# Designing a nanobody against phage antitermination protein Q

The target is phage antitermination protein Q from Hahella, or possibly one domain of it: MTDSILLDVTRDWLVRYGRWVRAGGVLPRFERVETCLDDYDGSELLTDDQALIVDKALALLSRVQPFEGKAIKWAYIDRREIRVIARDLGRSYGAARELLRMGECIMSGLLQPHLPTHLLVDRVRNGR

The starting binder is a nanobody (VHH): EVQLVESGGGLVQAGGSLRLSCVASGITVRTNLMAWYRQPPGNERDWVATIYRRHIIYADSVKGRFTVSRDNAKNTLYLQMNSLEPEDTATYYCWDFYSNIWGQGTLVTVSS

Predicted complex (target, then binder):
């Protein structure tokens, strides 16, 4: 089963969310890191509203699936490589990759109501 | 500030071809999820096609006839429309998902 456009867009949202977090935007009360503004490209960031959608979805994921949530945070906010995530979890590379993939799939489902309807997996699969 | 400007619309005979352009500023066409929509006279806006990186998807009504492409150097999105039918008559809009900004549209009229 190859990755769908929905999953790829979800990963893009997670990358952009990580940028938003590192720029100090997770909560309005956090101070922005000054060097993050130099990395800012307005065309590649989520709006605050979009970032809060991801933040709420990630909070839910973390509450119900703590290891998947941790893997997502480490991969997308901290930008840790999977080998580092595996070491820090005390798990094999394959197990860490599976946790990250499961986290991404769960996030895709949680974010789906906020994405264009024509990206639904059923439409893409049915286009055979 | 994000701005999308469509052009290339006009009158064309059924069976003909037309290429629409959407020049973008404030966003990067290469990496953003962007789409073409159309609004037939007196009707609601319909989705036509979406491009995101290597992914391109089309509405069933235009598959095989319409092609989306982009020129990253000009930050421009294109819609190549072939085998046009009178039912393709509409105002065509480009749209950026992340900003939720629409262009002003360009009118395409397909005569029989």
């Amino acid at each position: 089963m190859t990755d769908s456009i929905l999953l790829d867009v979800t990963r893009d949202w997670l990358v952009r969310y990580g940028r938003w977090v590192r720029a100090g935007g997770v909560l309005p009360r956090f101070e922005r890191v000054e060097t993050c503004l130099d990395d800012y490209d307005g065309s590649e960031l989520l709006t605050d509203d979009q970032a809060l959608i991801v933040d709420k979805a990630l909070a839910l994921l973390s509450r119900v699936q703590p290891f998947e949530g941790k893997a997502i945070k480490w991969a997308y906010i901290d930008r840790r490589e999977i080998r580092v995530i595996a070491r820090d979890l005390g798990r094999s590379y394959g197990a860490a990759r599976e946790l990250l993939r499961m986290g991404e799939c769960i996030m895709s489902g949680l974010l789906q109501p906020h994405l264009p309807t024509h990206l639904l997996v059923d439409r893409v699969r049915n286009g055979r | 500030e994000v701005q999308l400007v469509e052009s290339g619309g006009g009158l064309v005979q059924a069976g003909g071809s037309l290429r629409l352009s959407c020049v973008a500023s404030g966003i990067t066409v290469r990496t953003n999820l962007m789409a073409w929509y159309r609004q037939p006279p007196g009707n609601e806006r319909d989705w036509v096609a979406t491009i995101y990186r290597r992914h391109i998807i089309y509405a069933d009504s235009v598959k095989g006839r319409f092609t989306v492409s982009r020129d990253n150097a000009k930050n421009t999105l294109y819609l190549q429309m072939n085998s046009l039918e009178p039912e393709d008559t509409a105002t065509y809009y480009c749209w950026d998902f992340y900003s939720n900004i629409w262009g002003q549209g360009t009118l395409v009229t397909v005569s029989s």

The site is largely helical. One stretch of the target supplies I5, D8, V9, D12, W13 and R16, another runs from H114 to R125, and S43, L46 and Q50 also contribute. Residues are numbered sequentially along each chain, without an antibody numbering scheme.

All structures and changes in binding here come from computation, not experiment. Each variant is compared with its parent, the best design so far.

## Y98R

What happens when Y98, in the binder's CDR3, becomes arginine?

Result: The variant is expected to be a weaker binder. Y98 rests against target W13, R16 and L46, and hydrogen-bonds to D12 and, through a backbone contact, Q50. No reliable pose emerges for the variant, but losing the ring and placing positive charge near R16 are plausible costs.

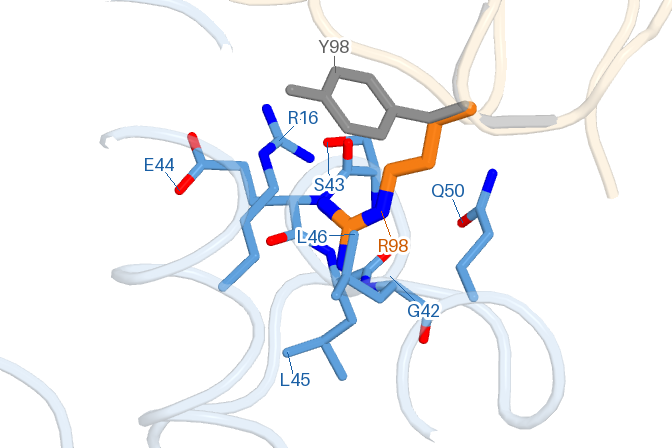
Y98R is laid onto the parent's pose near target R16, L46 and Q50, with the old side chain gray, the new one orange and target residues blue. Dashes in these pictures mark polar contacts in a single prediction; a bond that most other predictions lack is treated as absent in the text.

## R53I

How does isoleucine fare in place of the binder's R53, in CDR2?

Result: Weaker binding is predicted. R53 forms a salt bridge with target D12, which an uncharged side chain cannot do. That loss is the likely cause, although the variant's position on the target is uncertain.

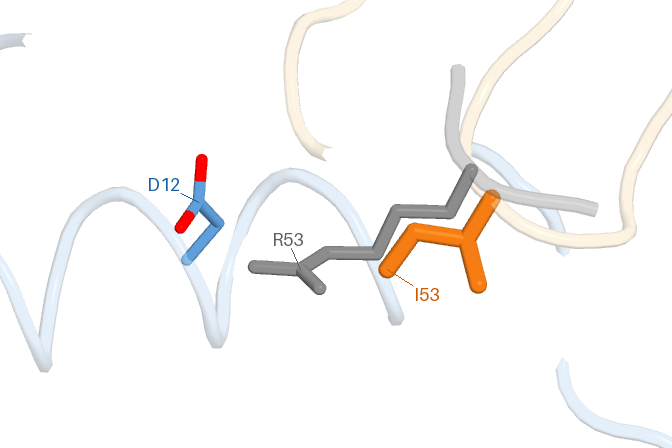
R53I is shown beside target D12.

## Y52I+H55V

What if two rings in CDR2, Y52 and H55, become branched aliphatic side chains?

Result: Together they are expected to make a weaker binder. Y52 lies along target I5, D8, V9 and D12 and hydrogen-bonds to D12, while H55 touches I5 and hydrogen-bonds to D8. Neither new side chain can form such bonds, but the variant cannot be placed reliably, and the pair does not reveal which substitution matters.

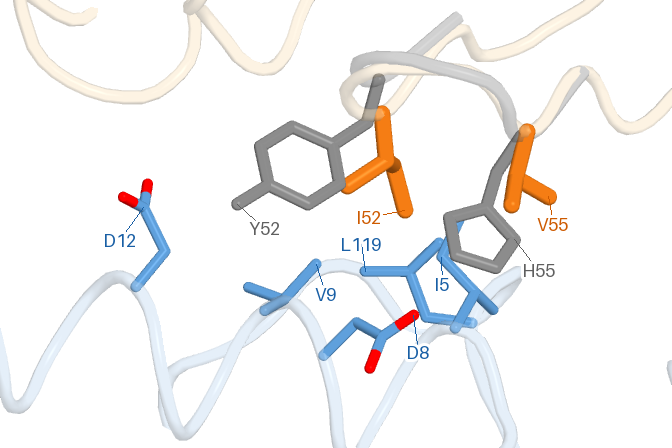
Y52I+H55V is overlaid on the parent's pose, with target I5, D8, V9 and D12.

## F97W

What does a larger aromatic side chain do at CDR3 position 97?

Result: Tryptophan is predicted to weaken binding. F97 nestles against a hydrophobic patch formed by target W13, L115 and P116. The double ring may be too bulky there, though no dependable pose is available to check this.

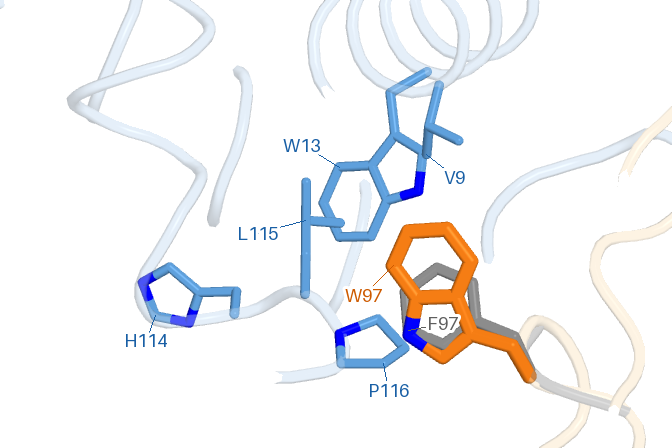
F97W is laid onto the parent's pose among target W13, H114, L115 and P116.

## F97K

And if the binder's F97 becomes lysine?

Result: A weaker binder is expected. Where lysine would sit is unresolved, but a flexible, charged chain is probably a poor substitute for a flat ring against target W13, L115 and P116.

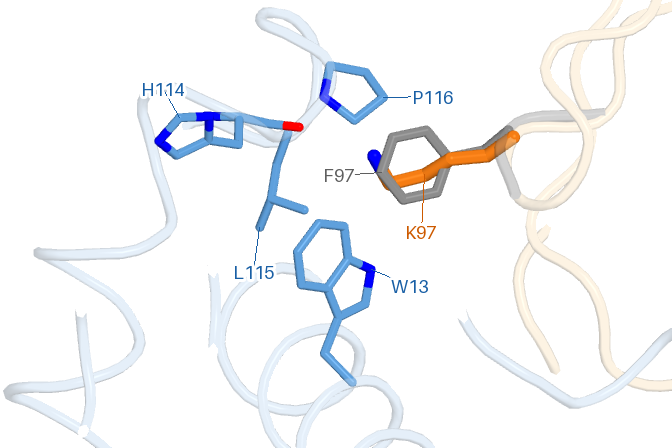
F97K is superimposed on the parent's pose near target W13, L115 and P116.

## Y98L

How does leucine, hydrophobic but not aromatic, compare with the binder's Y98?

Result: This variant is expected to bind more weakly. Leucine cannot reproduce the hydrogen bond to target D12 and offers no flat face to W13 and R16. Its own contacts are unknown, but the outcome suggests that hydrophobicity alone is insufficient.

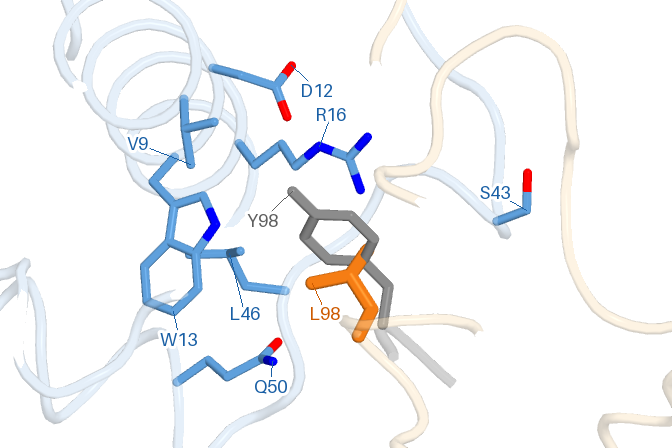
Y98L is shown with target D12, W13, R16 and L46.

## F97S

What about a small polar residue, serine, at binder position 97?

Result: The prediction is for a weaker binder, with no settled pose. Serine is probably too short to cover target W13, L115 and P116 as phenylalanine does.

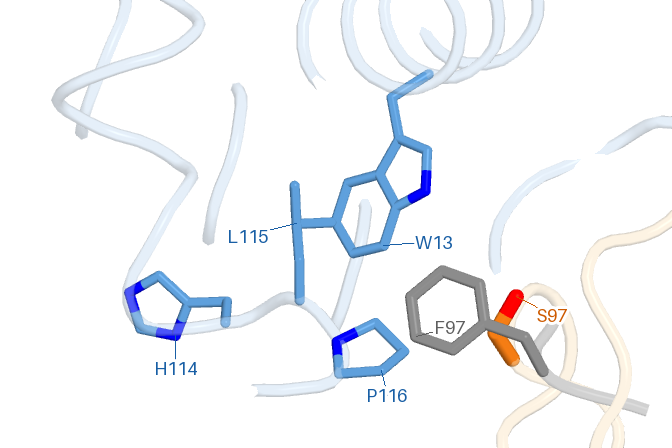
F97S appears beside target W13, H114, L115 and P116.

## T50Y

What follows when the compact T50 of CDR2 grows into tyrosine?

Result: Binding is expected to weaken. T50 both touches target H118 and hydrogen-bonds to it, as does the binder's framework residue W47. Tyrosine might crowd this arrangement, although the modelled complex is too uncertain to show it.

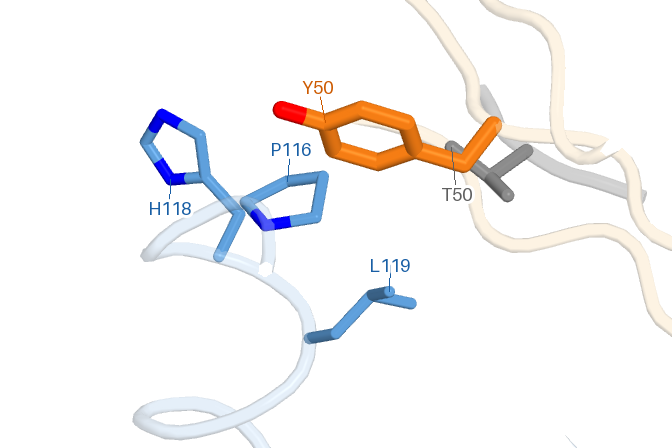
T50Y is shown near target P116, H118 and L119.

## Y98K

How does lysine fare at CDR3 position 98?

Result: It is expected to give a weaker binder. The variant has no trustworthy pose, but like arginine, lysine removes the ring that meets target W13 and L46, and its charge may be unwelcome beside R16.

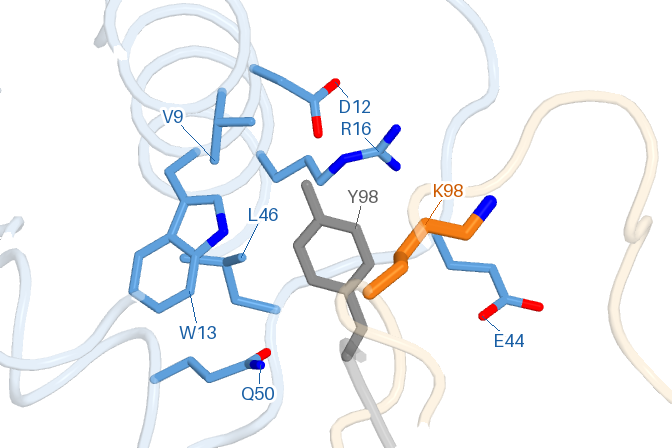
Y98K is drawn with target D12, W13, R16 and L46.

## N32D+Y98N

What if CDR1 takes aspartate at position 32 while CDR3 takes asparagine at 98?

Result: The combination is predicted to bind more weakly. N32 hydrogen-bonds to target R16, and aspartate could in principle form a salt bridge there, while Y98N removes a ring from that same arginine. The new contacts cannot be established, and this variant alone cannot assign the loss to either substitution.

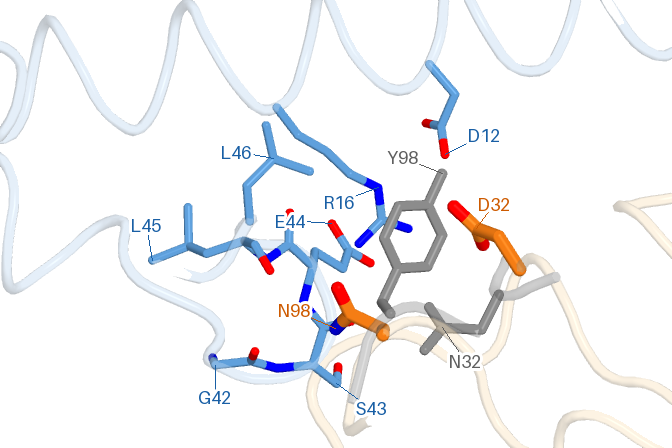
N32D+Y98N is laid onto the parent's pose near target D12, R16 and L46.

## Y98N

What does the binder's Y98N substitution do by itself?

Result: It too is expected to make a weaker binder, again without a clear pose. Asparagine can hydrogen-bond, but probably lacks the reach and surface to engage target D12, W13, R16 and L46 together. Y98N could therefore account for the previous loss, leaving the effect of N32D unknown.

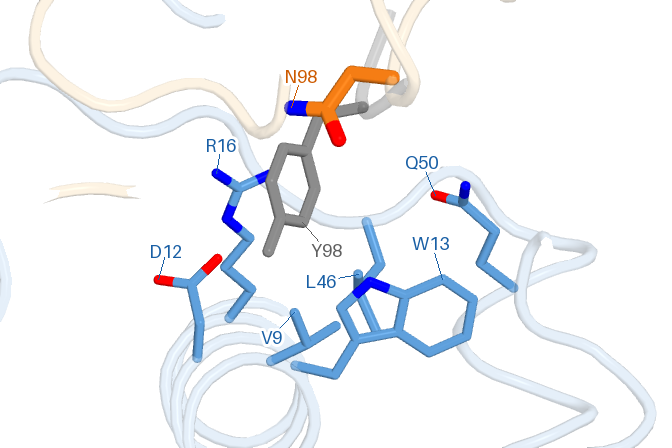
Y98N is shown with target D12, W13, R16 and L46.

## I57L

What happens when CDR2 residue I57 becomes its isomer, leucine?

Result: This variant is expected to be a stronger binder, and it becomes the parent. Isoleucine leans on target H118, whereas leucine meets L119 and D122. Moving the branch point outward may let the side chain fit this helix more comfortably.

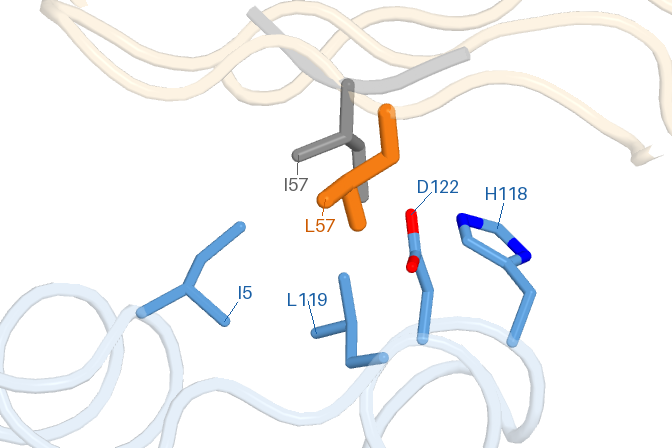
I57L is shown among target I5, H118, L119 and D122.

## T31S+F97H

How does the new parent respond to serine at CDR1 position 31 and histidine at CDR3 position 97?

Result: Stronger binding is predicted, and both substitutions are carried forward. Residue 31 only grazes the target before and after, near D12 and R16. H97 keeps a ring against target L115 and P116 and adds a hydrogen bond to W13. That makes histidine a plausible contributor, but the two effects are not separated here.

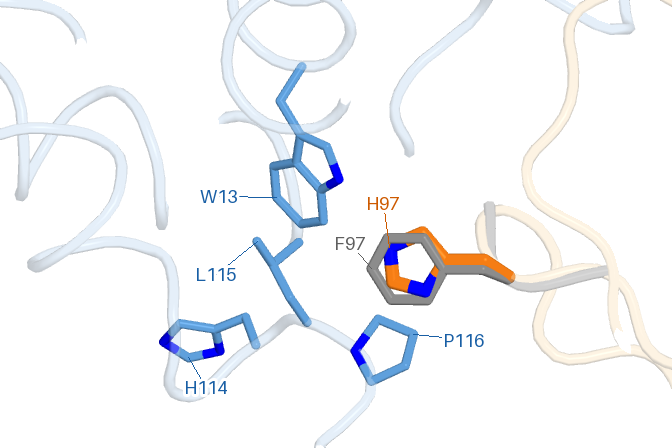
F97H is shown with target W13, H114, L115 and P116.

## Y52F

What is the effect of removing the hydroxyl from Y52 in CDR2?

Result: A much stronger binder is expected, and Y52F joins the parent. Both rings lie along target I5, D8, V9 and D12, and by this stage the tyrosine no longer makes its original hydrogen bond to D12. With phenylalanine, the binder's R53 regains the salt bridge to D12 that had lapsed in the parent. One reading is that an unpaired hydroxyl is costly to bury and interferes with that bridge.

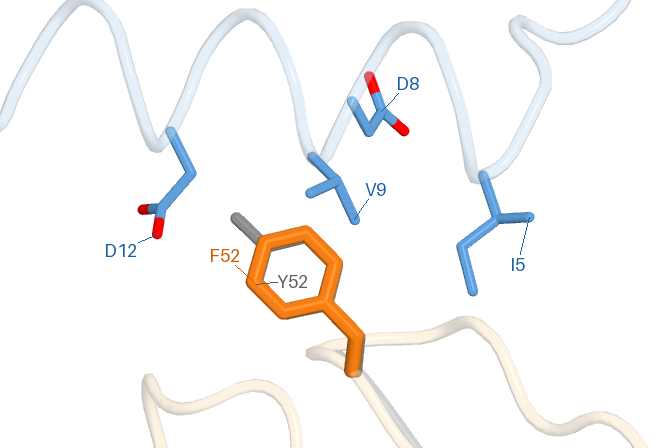
Y52F is drawn against target I5, D8, V9 and D12.

## L57F

How does an aromatic ring compare with leucine at binder position 57?

Result: The variant is expected to be a far weaker binder, so leucine stays. In the current parent, L57 touches target I5 and L119, linking two parts of the site. F57 retains only I5, and the binder's H97 also loses contact with target L115. The larger, stiffer side chain seems to disturb the fit beyond its own position.

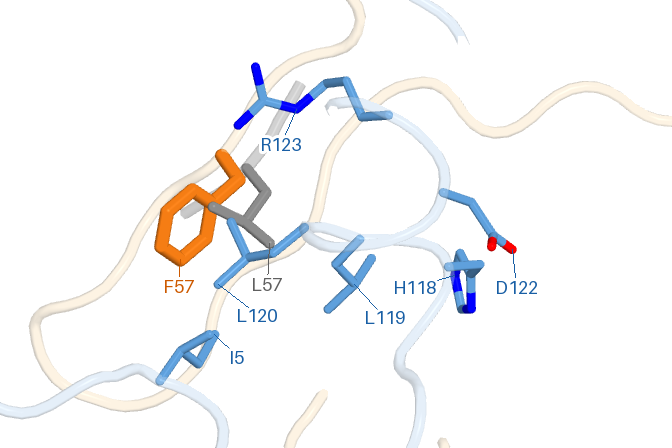
L57F is shown near target I5, H118, L119 and D122.

## H97F

What if CDR3 position 97 returns to phenylalanine while S31 remains?

Result: The reversal is predicted to weaken binding. Both rings contact target W13, L115 and P116, but phenylalanine lacks the hydrogen bond to W13. Elsewhere, binder T28 gains a hydrogen bond to target S43, and binder L33 loses touch with target P116. This isolates a benefit of histidine in the present parent, probably because it combines a compact ring with a hydrogen bond.

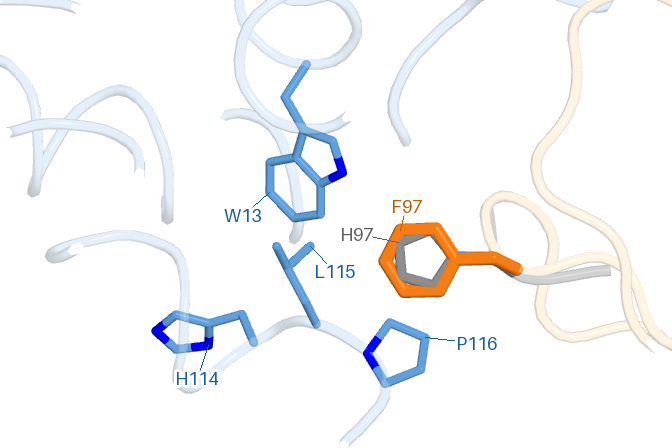
H97F appears with target W13, H114, L115 and P116.

## I27V

What comes of shortening I27, in CDR1, to valine?

Result: Binding is expected to be about the same, and the parent is kept. I27 has no lasting contact with the target, and valine merely brushes S43. Binder S31 gains a hydrogen bond to target E44 and binder L57 a contact with target H118, yet these additions bring no evident advantage.

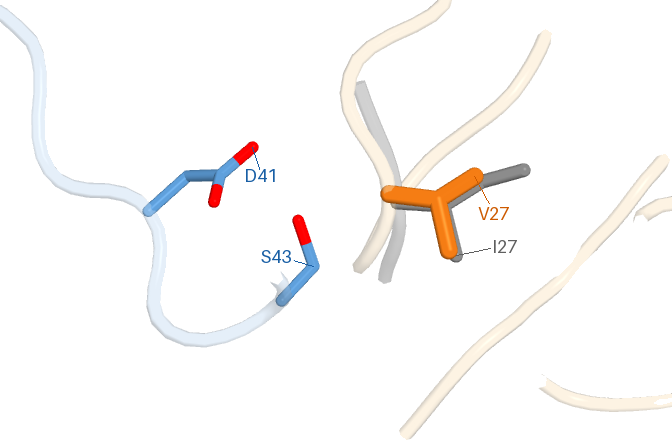
I27V is shown near target D41 and S43.

## H55T

How does threonine fare in place of H55 in CDR2?

Result: It is expected to yield a weaker binder, so histidine remains. H55 touches target I5 and D8 and hydrogen-bonds to D8, whereas T55 meets only I5. Threonine has a hydroxyl, but is probably too short to bring it to the aspartate.

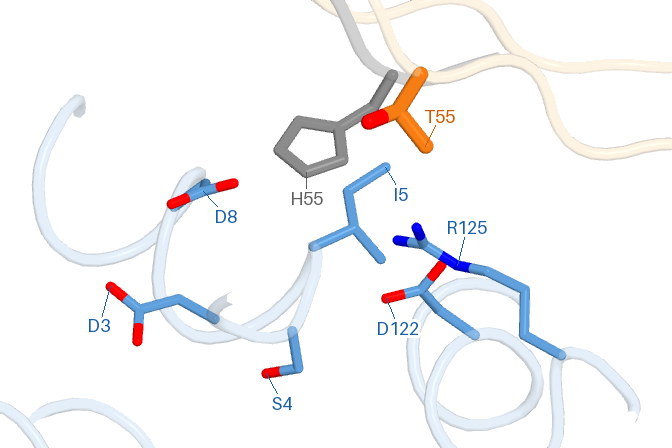
H55T is drawn with target residues including I5 and D8.

## T31S+Y52F+I57L+F97H

The best design overall carries these substitutions and is expected to be a much stronger binder than the starting nanobody: EVQLVESGGGLVQAGGSLRLSCVASGITVRSNLMAWYRQPPGNERDWVATIFRRHILYADSVKGRFTVSRDNAKNTLYLQMNSLEPEDTATYYCWDHYSNIWGQGTLVTVSS

Its interface is modelled with confidence and also includes salt bridges from binder R54 to target D8 and from binder D60 to target R125.

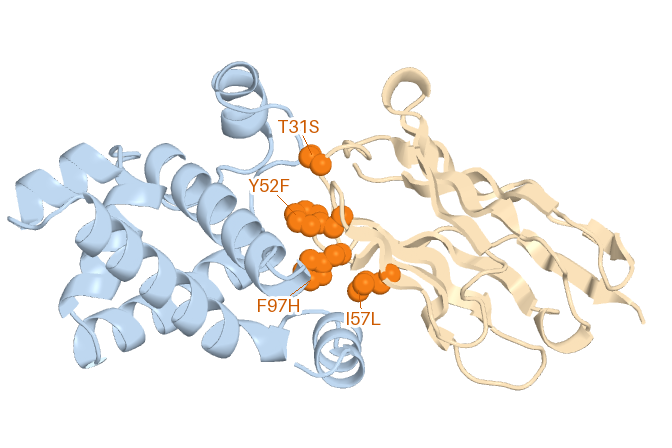
The final complex shows the target in pale blue and the binder in pale orange, with side chains that differ from the start as orange spheres.

## What does this target want from a binder?

Along the target helix from I5 to D12, the predictions favor a plain aromatic ring flanked by polar partners. Binder F52 covers the helix, R53 pairs with target D12, and H55 reaches target D8. At binder position 57 they favor leucine, which fits against target I5 and L119, over isoleucine and especially over phenylalanine. Beside target H118, the small, hydrogen-bonding T50 of the binder is preferred to tyrosine.

Around target W13, the predictions favor rings that can also hydrogen-bond: histidine at binder position 97 and tyrosine at 98. Binder position 27 appears indifferent between isoleucine and valine, and the separate value of S31 is unknown.

The predictions argue against replacing the binder's rings at 55, 97 or 98 with side chains that lack one, removing the charge at 53, and adding bulky aromatics in the form of T50Y, L57F or F97W.